Target, phage tail assembly protein: MTTNTEKKIPTWLTLTDEGVTITLRYPTELNHVKTDKVVMRAPTVRDVRAAGAVSGGDAEKRELQLFSSLTEIPPGDLEGLKVVDYSRVQDGYFRMVEESEL

Starting minibinder: HLTKAEAAAKLAETKAEFKAFKKENKDTFDEKRKKLSESEDEGEAKRLFKENKAALQQQMNFLYDIMILKDDAQ

Folding the sequences together gives this model.
């Protein structure tokens, strides 16, 4: 029987001193290189403000711009990720930022 | 443009709202996010993503606001 152990780190996520590394379920071409892992650095306030400034109030654009800055992957390549892999990038961000709030 | 004191008060309000949001959505949202990130079926993943899109956006908005307000309150 699985114990009620809260929020374990998923096998596809590695926490690092500088941010997170996300393992993709579907390796794909990012920055013209076949990639199976995405490195996302921890955001600064400057990162968040900059993403907001270029997005014209569009929440989806802000998220893509922010993730693009943190991963150094073009927004178009991020939009090309399989949904499961985009959701892993999102969850890595949430876990990284929410962990700092605890 | 908020003063330091106004930003601190707004930060406390926003953190309380975020905590309430997480509590209200905890059982359904957390389970669906986990299922989505581990999905082996692209059709199911697309459906779950579409269903959770608004909640995911709201979570992102809370995190954005909190980070900026923490800076403004310093």
């Amino acid at each position: 029987m699985t114990t009620n152990t809260e929020k374990k780190i998923p096998t596809w996520l590695t926490l690092t001193d500088e941010g997170v590394t996300i393992t993709l379920r579907y390796p794909t071409e990012l920055n013209h290189v076949k990639t199976d892992k995405v490195v996302m650095r921890a955001p600064t306030v400057r990162d968040v403000r900059a993403a907001g400034a270029v997005s014209g109030g569009d929440a989806e654009k802000r998220e893509l711009q922010l993730f693009s800055s943190l991963t150094e992957i073009p927004p178009g390549d991020l939009e090309g990720l399989k949904v499961v892999d985009y959701s892993r990038v999102q969850d890595g961000y949430f876990r990284m930022v929410e962990e700092s709030e605890l | 443009h908020l003063t330091k004191a106004e930003a601190a008060a707004k930060l406390a309000e926003t953190k309380a709202e975020f905590k309430a949001f997480k509590k209200e959505n905890k059982d359904t949202f957390d389970e669906k996010r986990k299922k989505l990130s581990e999905s082996e079926d692209e059709g199911e993943a697309k459906r779950l993503f579409k269903e959770n899109k608004a909640a995911l956006q709201q979570q992102m908005n809370f995190l954005y606001d909190i980070m900026i307000l923490k800076d403004d309150a310093q």

All structures and effects on binding described here are computed predictions, not laboratory measurements.

## Variant 1

Problem: Does N61D+M67I raise, lower or preserve binding to the target?

Solution: It raises predicted binding and becomes the parent, the design that later swaps build on. D61 turns a hydrogen bond with target R62 into a salt bridge. Branched I67 keeps the hydrophobic contact with target V45 and V48, trading P43 and V97 for E101. Either swap could be responsible.

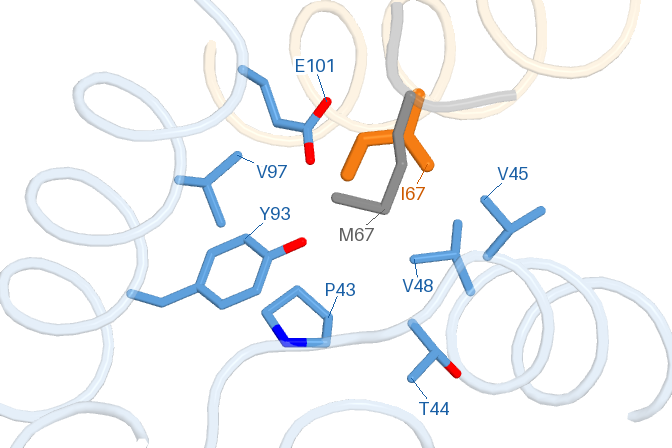
M67I, old side chain gray and new orange, with target V45, V48, V97 and E101 in blue. Dashes in these pictures mark polar contacts in a single prediction; the text follows the consensus of the predictions, so the two can differ.

## Variant 2

Problem: How does binding shift, if at all, with T28R+Q59L?

Solution: Predicted binding hardly shifts, so the parent stays. Position 28, in the binder's first helix, makes no lasting target contact. L59, in the second, still rests against target F94 but cannot keep glutamine's hydrogen bond to E98.

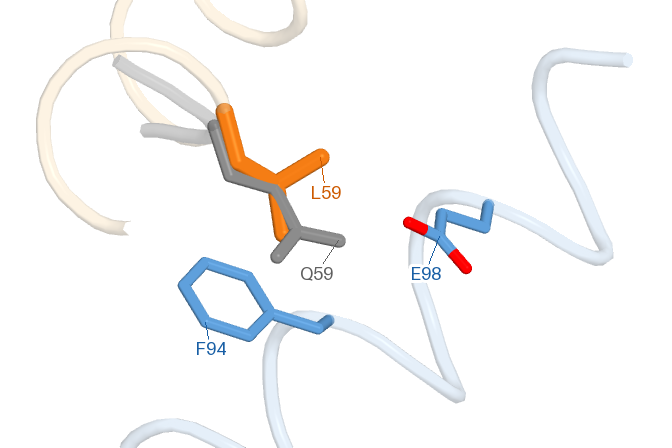
Q59L beside target F94 and E98.

## Variant 3

Problem: What does A16K+Q59L do to complex formation?

Solution: It is predicted to leave it unaffected, and neither swap is kept. Binder position 16 stays off the interface, while L59 again holds target F94 and releases E98, suggesting that hydrogen bond is dispensable.

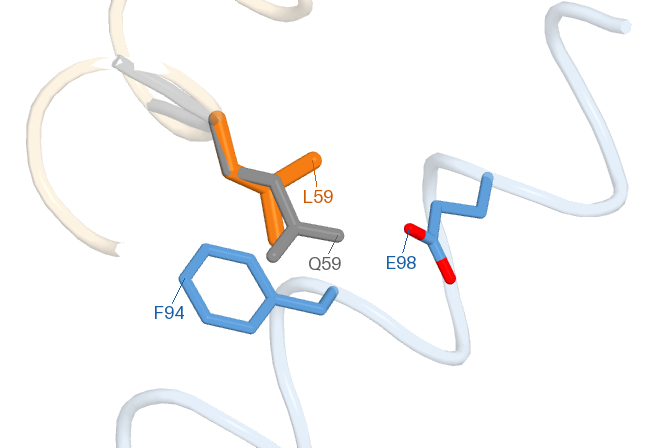
Q59L near target F94 and E98.

## Variant 4

Problem: Does K32Y+A54P+Q59L raise, lower or preserve binding?

Solution: It raises predicted binding greatly, and all three swaps enter the parent. Y32 only grazes target S87, P54 has no steady partner, and L59 keeps target F94. Binder L36 moves from target S87 onto V83 and V84, a better hydrophobic match. The helices may settle differently, but the swaps' own contacts do not explain the gain.

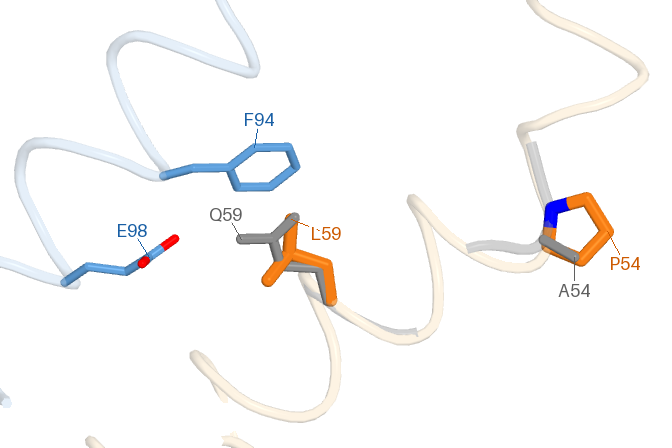
Q59L and A54P, with target F94 and E98.

## Variant 5

Problem: How does binding shift, if at all, with L59P+D61T?

Solution: It shifts sharply downward in the prediction, so the parent stays. P59 still meets target F94, but binder L56 loses that ring. T61 reduces the salt bridge with target R62 to a hydrogen bond. Proline, though accepted at binder position 54, may distort this more engaged stretch of helix.

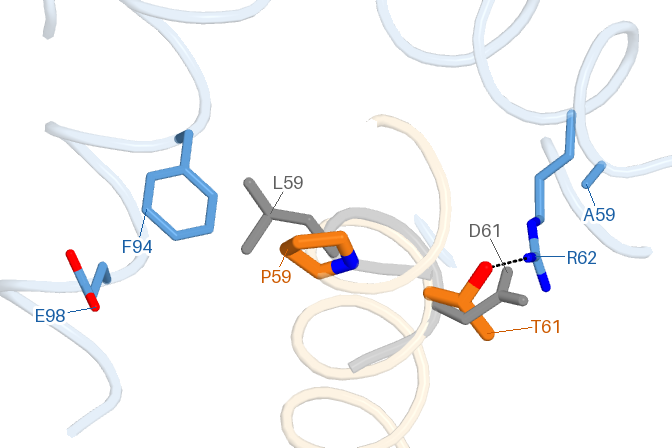
L59P and D61T near target R62 and F94.

## Variant 6

Problem: What does A45G+L59K+D61E do to complex formation?

Solution: No real change is predicted, and the parent stands. K59 lies against target F94 and pairs its charge with E98. That may offset the looser contacts of tiny G45 with target V83 and of longer E61 with target R62.

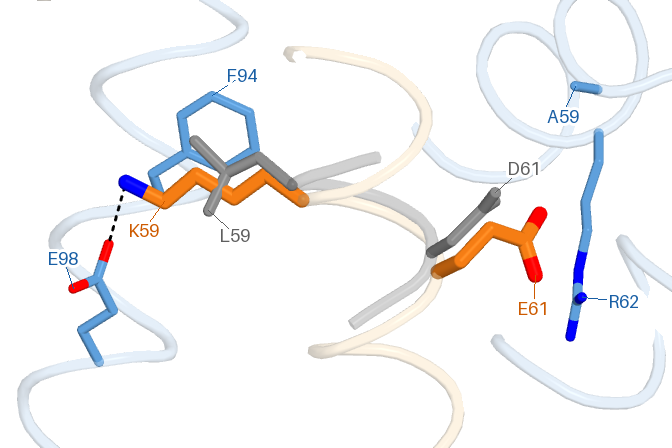
L59K and D61E near target R62, F94 and E98.

## Variant 7

Problem: Does S39E+L56N raise, lower or preserve binding?

Solution: It lowers predicted binding and is dropped. In the binder's loop, E39 retains the backbone hydrogen bond to target R25. The likelier cause is short, polar N56, which only brushes target Q90 and F94, whereas leucine sat against the F94 ring.

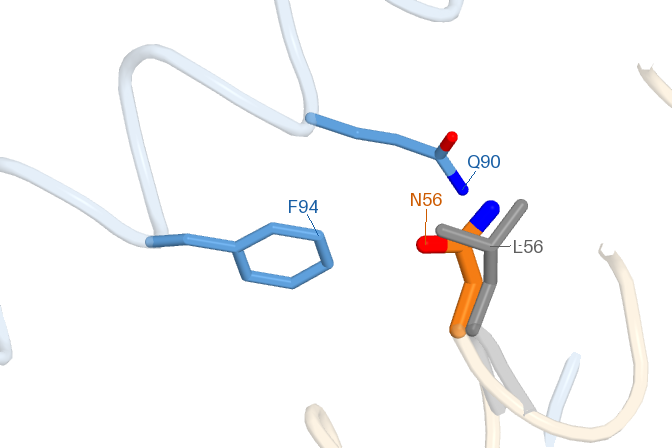
L56N beside target Q90 and F94.

## Variant 8

Problem: How does binding shift, if at all, with L36K+E42S+I67T?

Solution: Modelled binding shifts far downward, so the parent remains. K36 abandons target V83 and V84, and S42 exchanges target K82 and V83 for Y26. T67 keeps target V48 but loses V45, V97 and E101. Weakening two hydrophobic patches together probably explains the large drop.

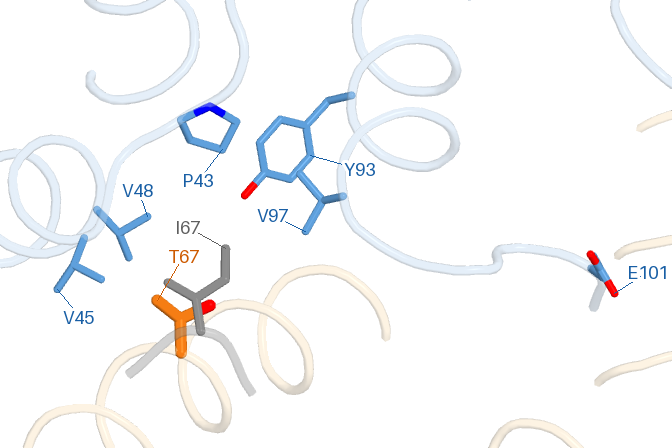
I67T among target V45, V48 and V97.

## Variant 9

Problem: What does S37D+L59S+I67R do to complex formation?

Solution: Complex formation is predicted to be disfavoured, and the swaps are discarded. D37 gains salt bridges to target R25 and R88, and S59 still touches target F94. However, R67 loses target V97 and E101, while binder L36 and E42 slip off target V83. The added charge pairs apparently cannot replace that packing.

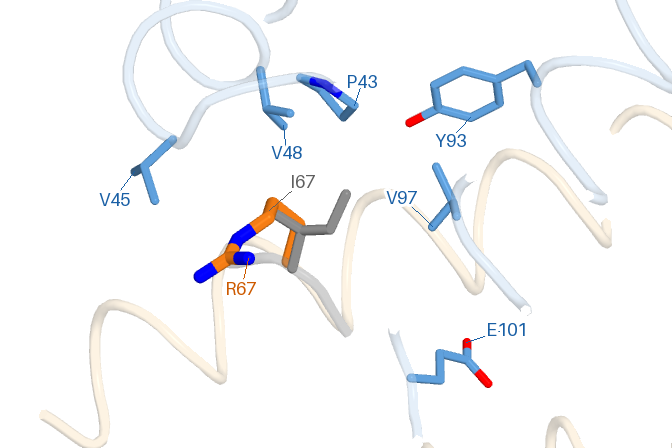
I67R among target V45, V48, V97 and E101.

## Variant 10

Problem: Does T3S+A45G+D72E raise, lower or preserve binding?

Solution: It preserves predicted binding, leaving the parent in place. S3 lies outside the interface, G45 skims target V83, and E72 maintains the salt bridge to target R49. Binder D61 and D71 lose their salt bridges at little apparent cost.

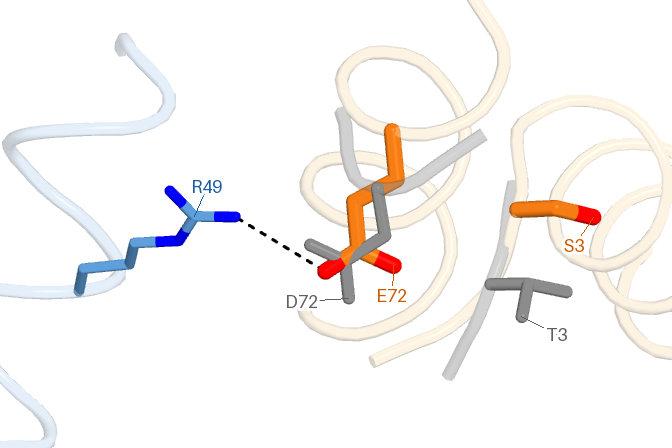
D72E and T3S, with target R49.

## Variant 11

Problem: How does binding shift, if at all, with F18Y+I68Y?

Solution: No clear shift is predicted, so neither swap is kept. Both tyrosines preserve the earlier packing and add hydrogen bonds, Y18 to target E98 and Y68 to target R62. Binder D61 loses its bridge to that arginine, so gains and losses may cancel.

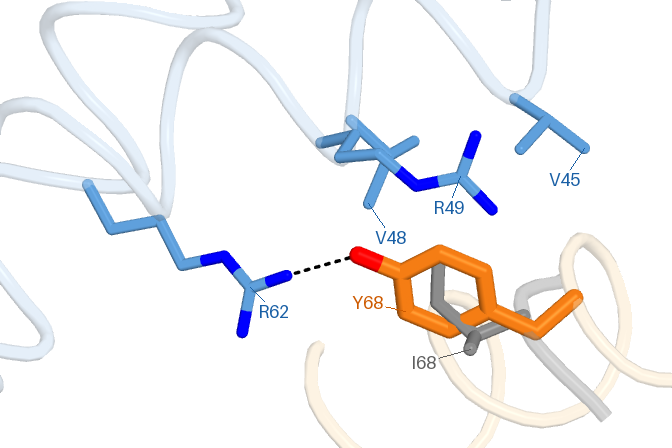
I68Y beside target V45, V48, R49 and R62.

## Variant 12

Problem: What does A12K+L59Q do to complex formation?

Solution: It is expected to leave it unaffected, and the parent stays. K12 finds no steady partner, while Q59 keeps target F94 and regains the hydrogen bond to E98. This reversal suggests that leucine at 59 is not the main source of variant 4's gain.

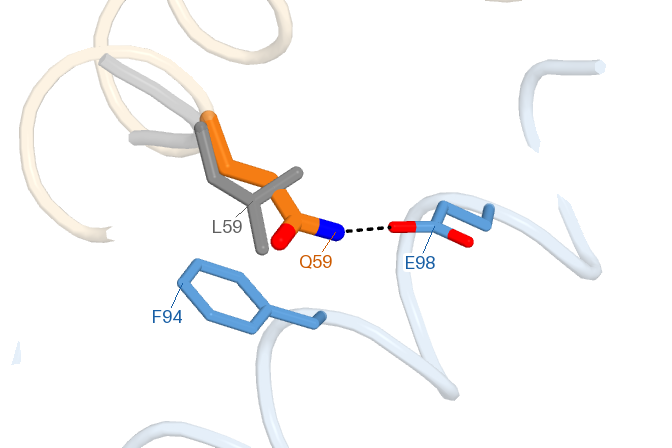
L59Q beside target F94 and E98.

## Variant 13

Problem: Does S39Y+A45I+L63V raise, lower or preserve binding?

Solution: It lowers computed binding and is set aside. Y39 replaces a backbone hydrogen bond to target R25 with packing. Bulkier I45 moves from target V83 to V84, and binder L36 also leaves target V83. Shorter V63 trades target F94 for Y93. Any of these could contribute.

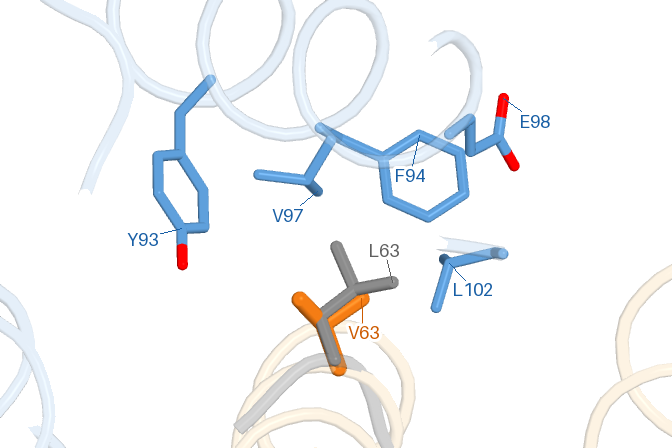
L63V near target Y93, F94 and V97.

## Variant 14

Problem: How does binding shift, if at all, with Q57I+M60H+D72W?

Solution: Predicted binding stays level, and the parent is retained. H60 fills methionine's place against target E63, F67, Y93 and F94, adding a hydrogen bond to E63. I57 moves from target A59 to E60. W72 gives up the salt bridge with target R49, which therefore seems nonessential.

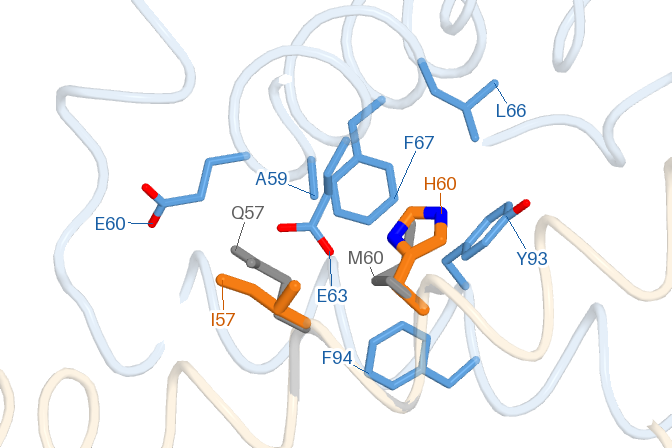
M60H and Q57I near target E60, E63, F67 and Y93.

## Variant 15

Problem: What does A45Y+K53Q+L56R do to complex formation?

Solution: It is predicted to disfavour it, so the parent stands. R56 keeps target F94 and adds polar bonds to S87, Q90 and D91. But Q53 loses the salt bridge to target E60, and large Y45 leaves target V83 for R25 and Y26. Binder L36 also loses target V83, and these losses seem to outweigh the new bonds.

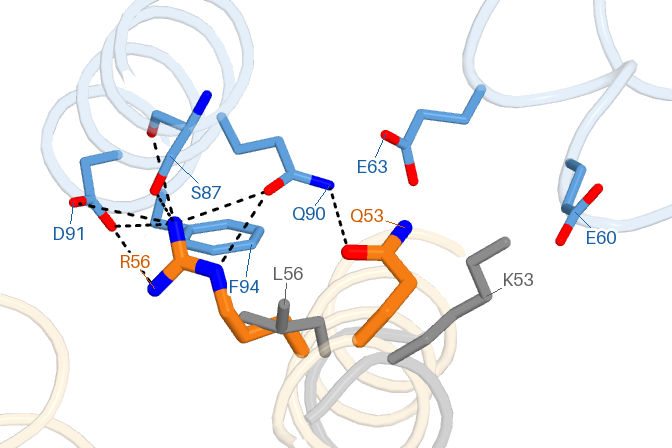
L56R and K53Q near target E60, Q90, D91 and F94.

## Variant 16

Problem: Does L59K+D61S+D65E raise, lower or preserve binding?

Solution: It preserves modelled binding and is not carried forward. K59 gains a salt bridge to target E98, while S61 holds target R62 by a hydrogen bond alone, perhaps an even trade. Binder position 65 has no lasting contact either way.

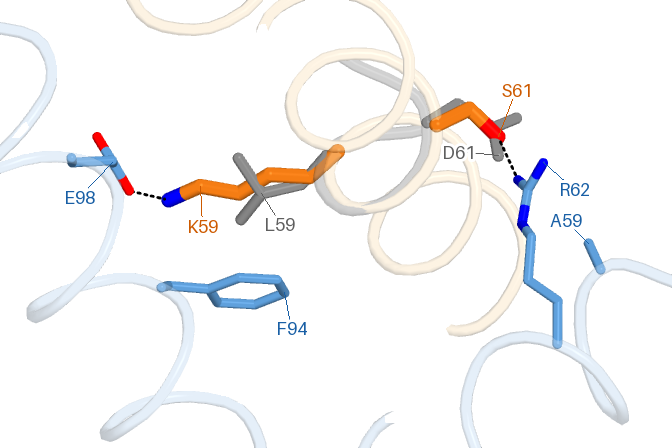
L59K and D61S near target R62, F94 and E98.

## Variant 17

Problem: How does binding shift, if at all, with L59T+I67W+D71Y?

Solution: Predicted binding shifts downward, and the parent stays. T59 keeps target F94, W67 covers target P43, V45, V48 and V97, and Y71 loses the salt bridge to target R49. The binder's first helix loses contacts with target L102 and V83, so the added bulk may displace it.

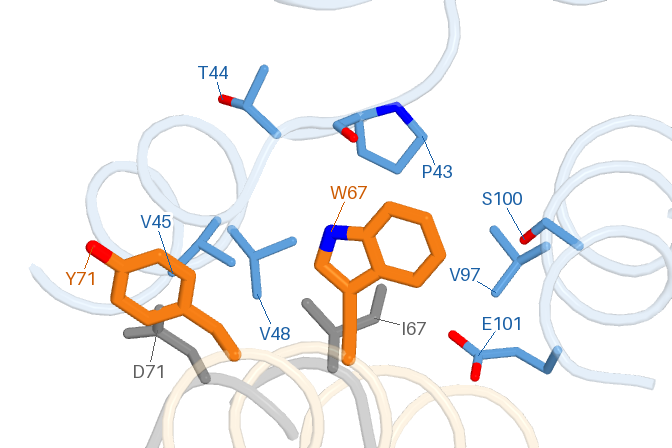
I67W and D71Y near target P43, V45, V48 and V97.

## The resulting design

The best design is variant 4, which carries K32Y+A54P+Q59L+N61D+M67I and is predicted to bind far better than the start.

Final sequence: HLTKAEAAAKLAETKAEFKAFKKENKDTFDEYRKKLSESEDEGEAKRLFKENKPALQQLMDFLYDIIILKDDAQ

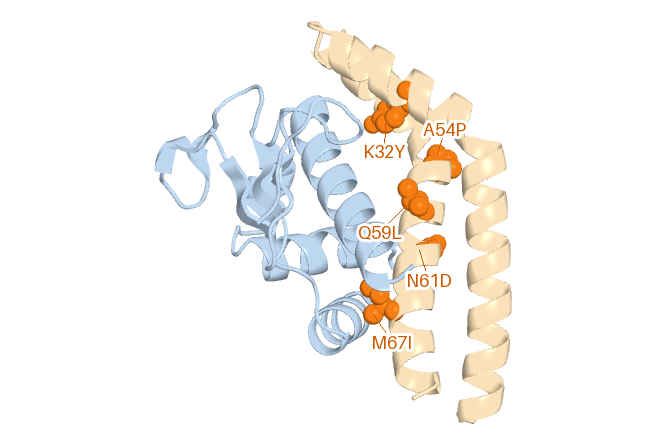
The final complex, target pale blue and binder pale orange, with side chains changed from the start as orange spheres.

## What this target wants

The predictions favour well-fitted hydrophobic side chains on three patches. Binder L36, A45 and F49 cover target V83. Binder L56, M60 and L63 gather around target F94. Binder Y64, I67 and I68 cover target V48, with I67 also reaching target V45 and V97. The contact between binder L36 and target V83 appears with the largest gain and vanishes in every losing variant except the one containing L59P.

Charged partners for target R49, R62 and E98 look more negotiable. Binder position 59 accepts leucine, glutamine or lysine, 61 accepts aspartate, glutamate or serine, and 72 need not be acidic. Even among the packed positions, histidine is tolerated at 60 and tyrosine at 68.

Because swaps come in groups, individual blame is inferred. Still, the predictions favour keeping leucine at binder positions 36, 56 and 63, isoleucine at 67 and a small residue at 45. They argue against proline at 59, against polar or oversized residues at 67, and against gaining polar bonds at the expense of hydrophobic packing.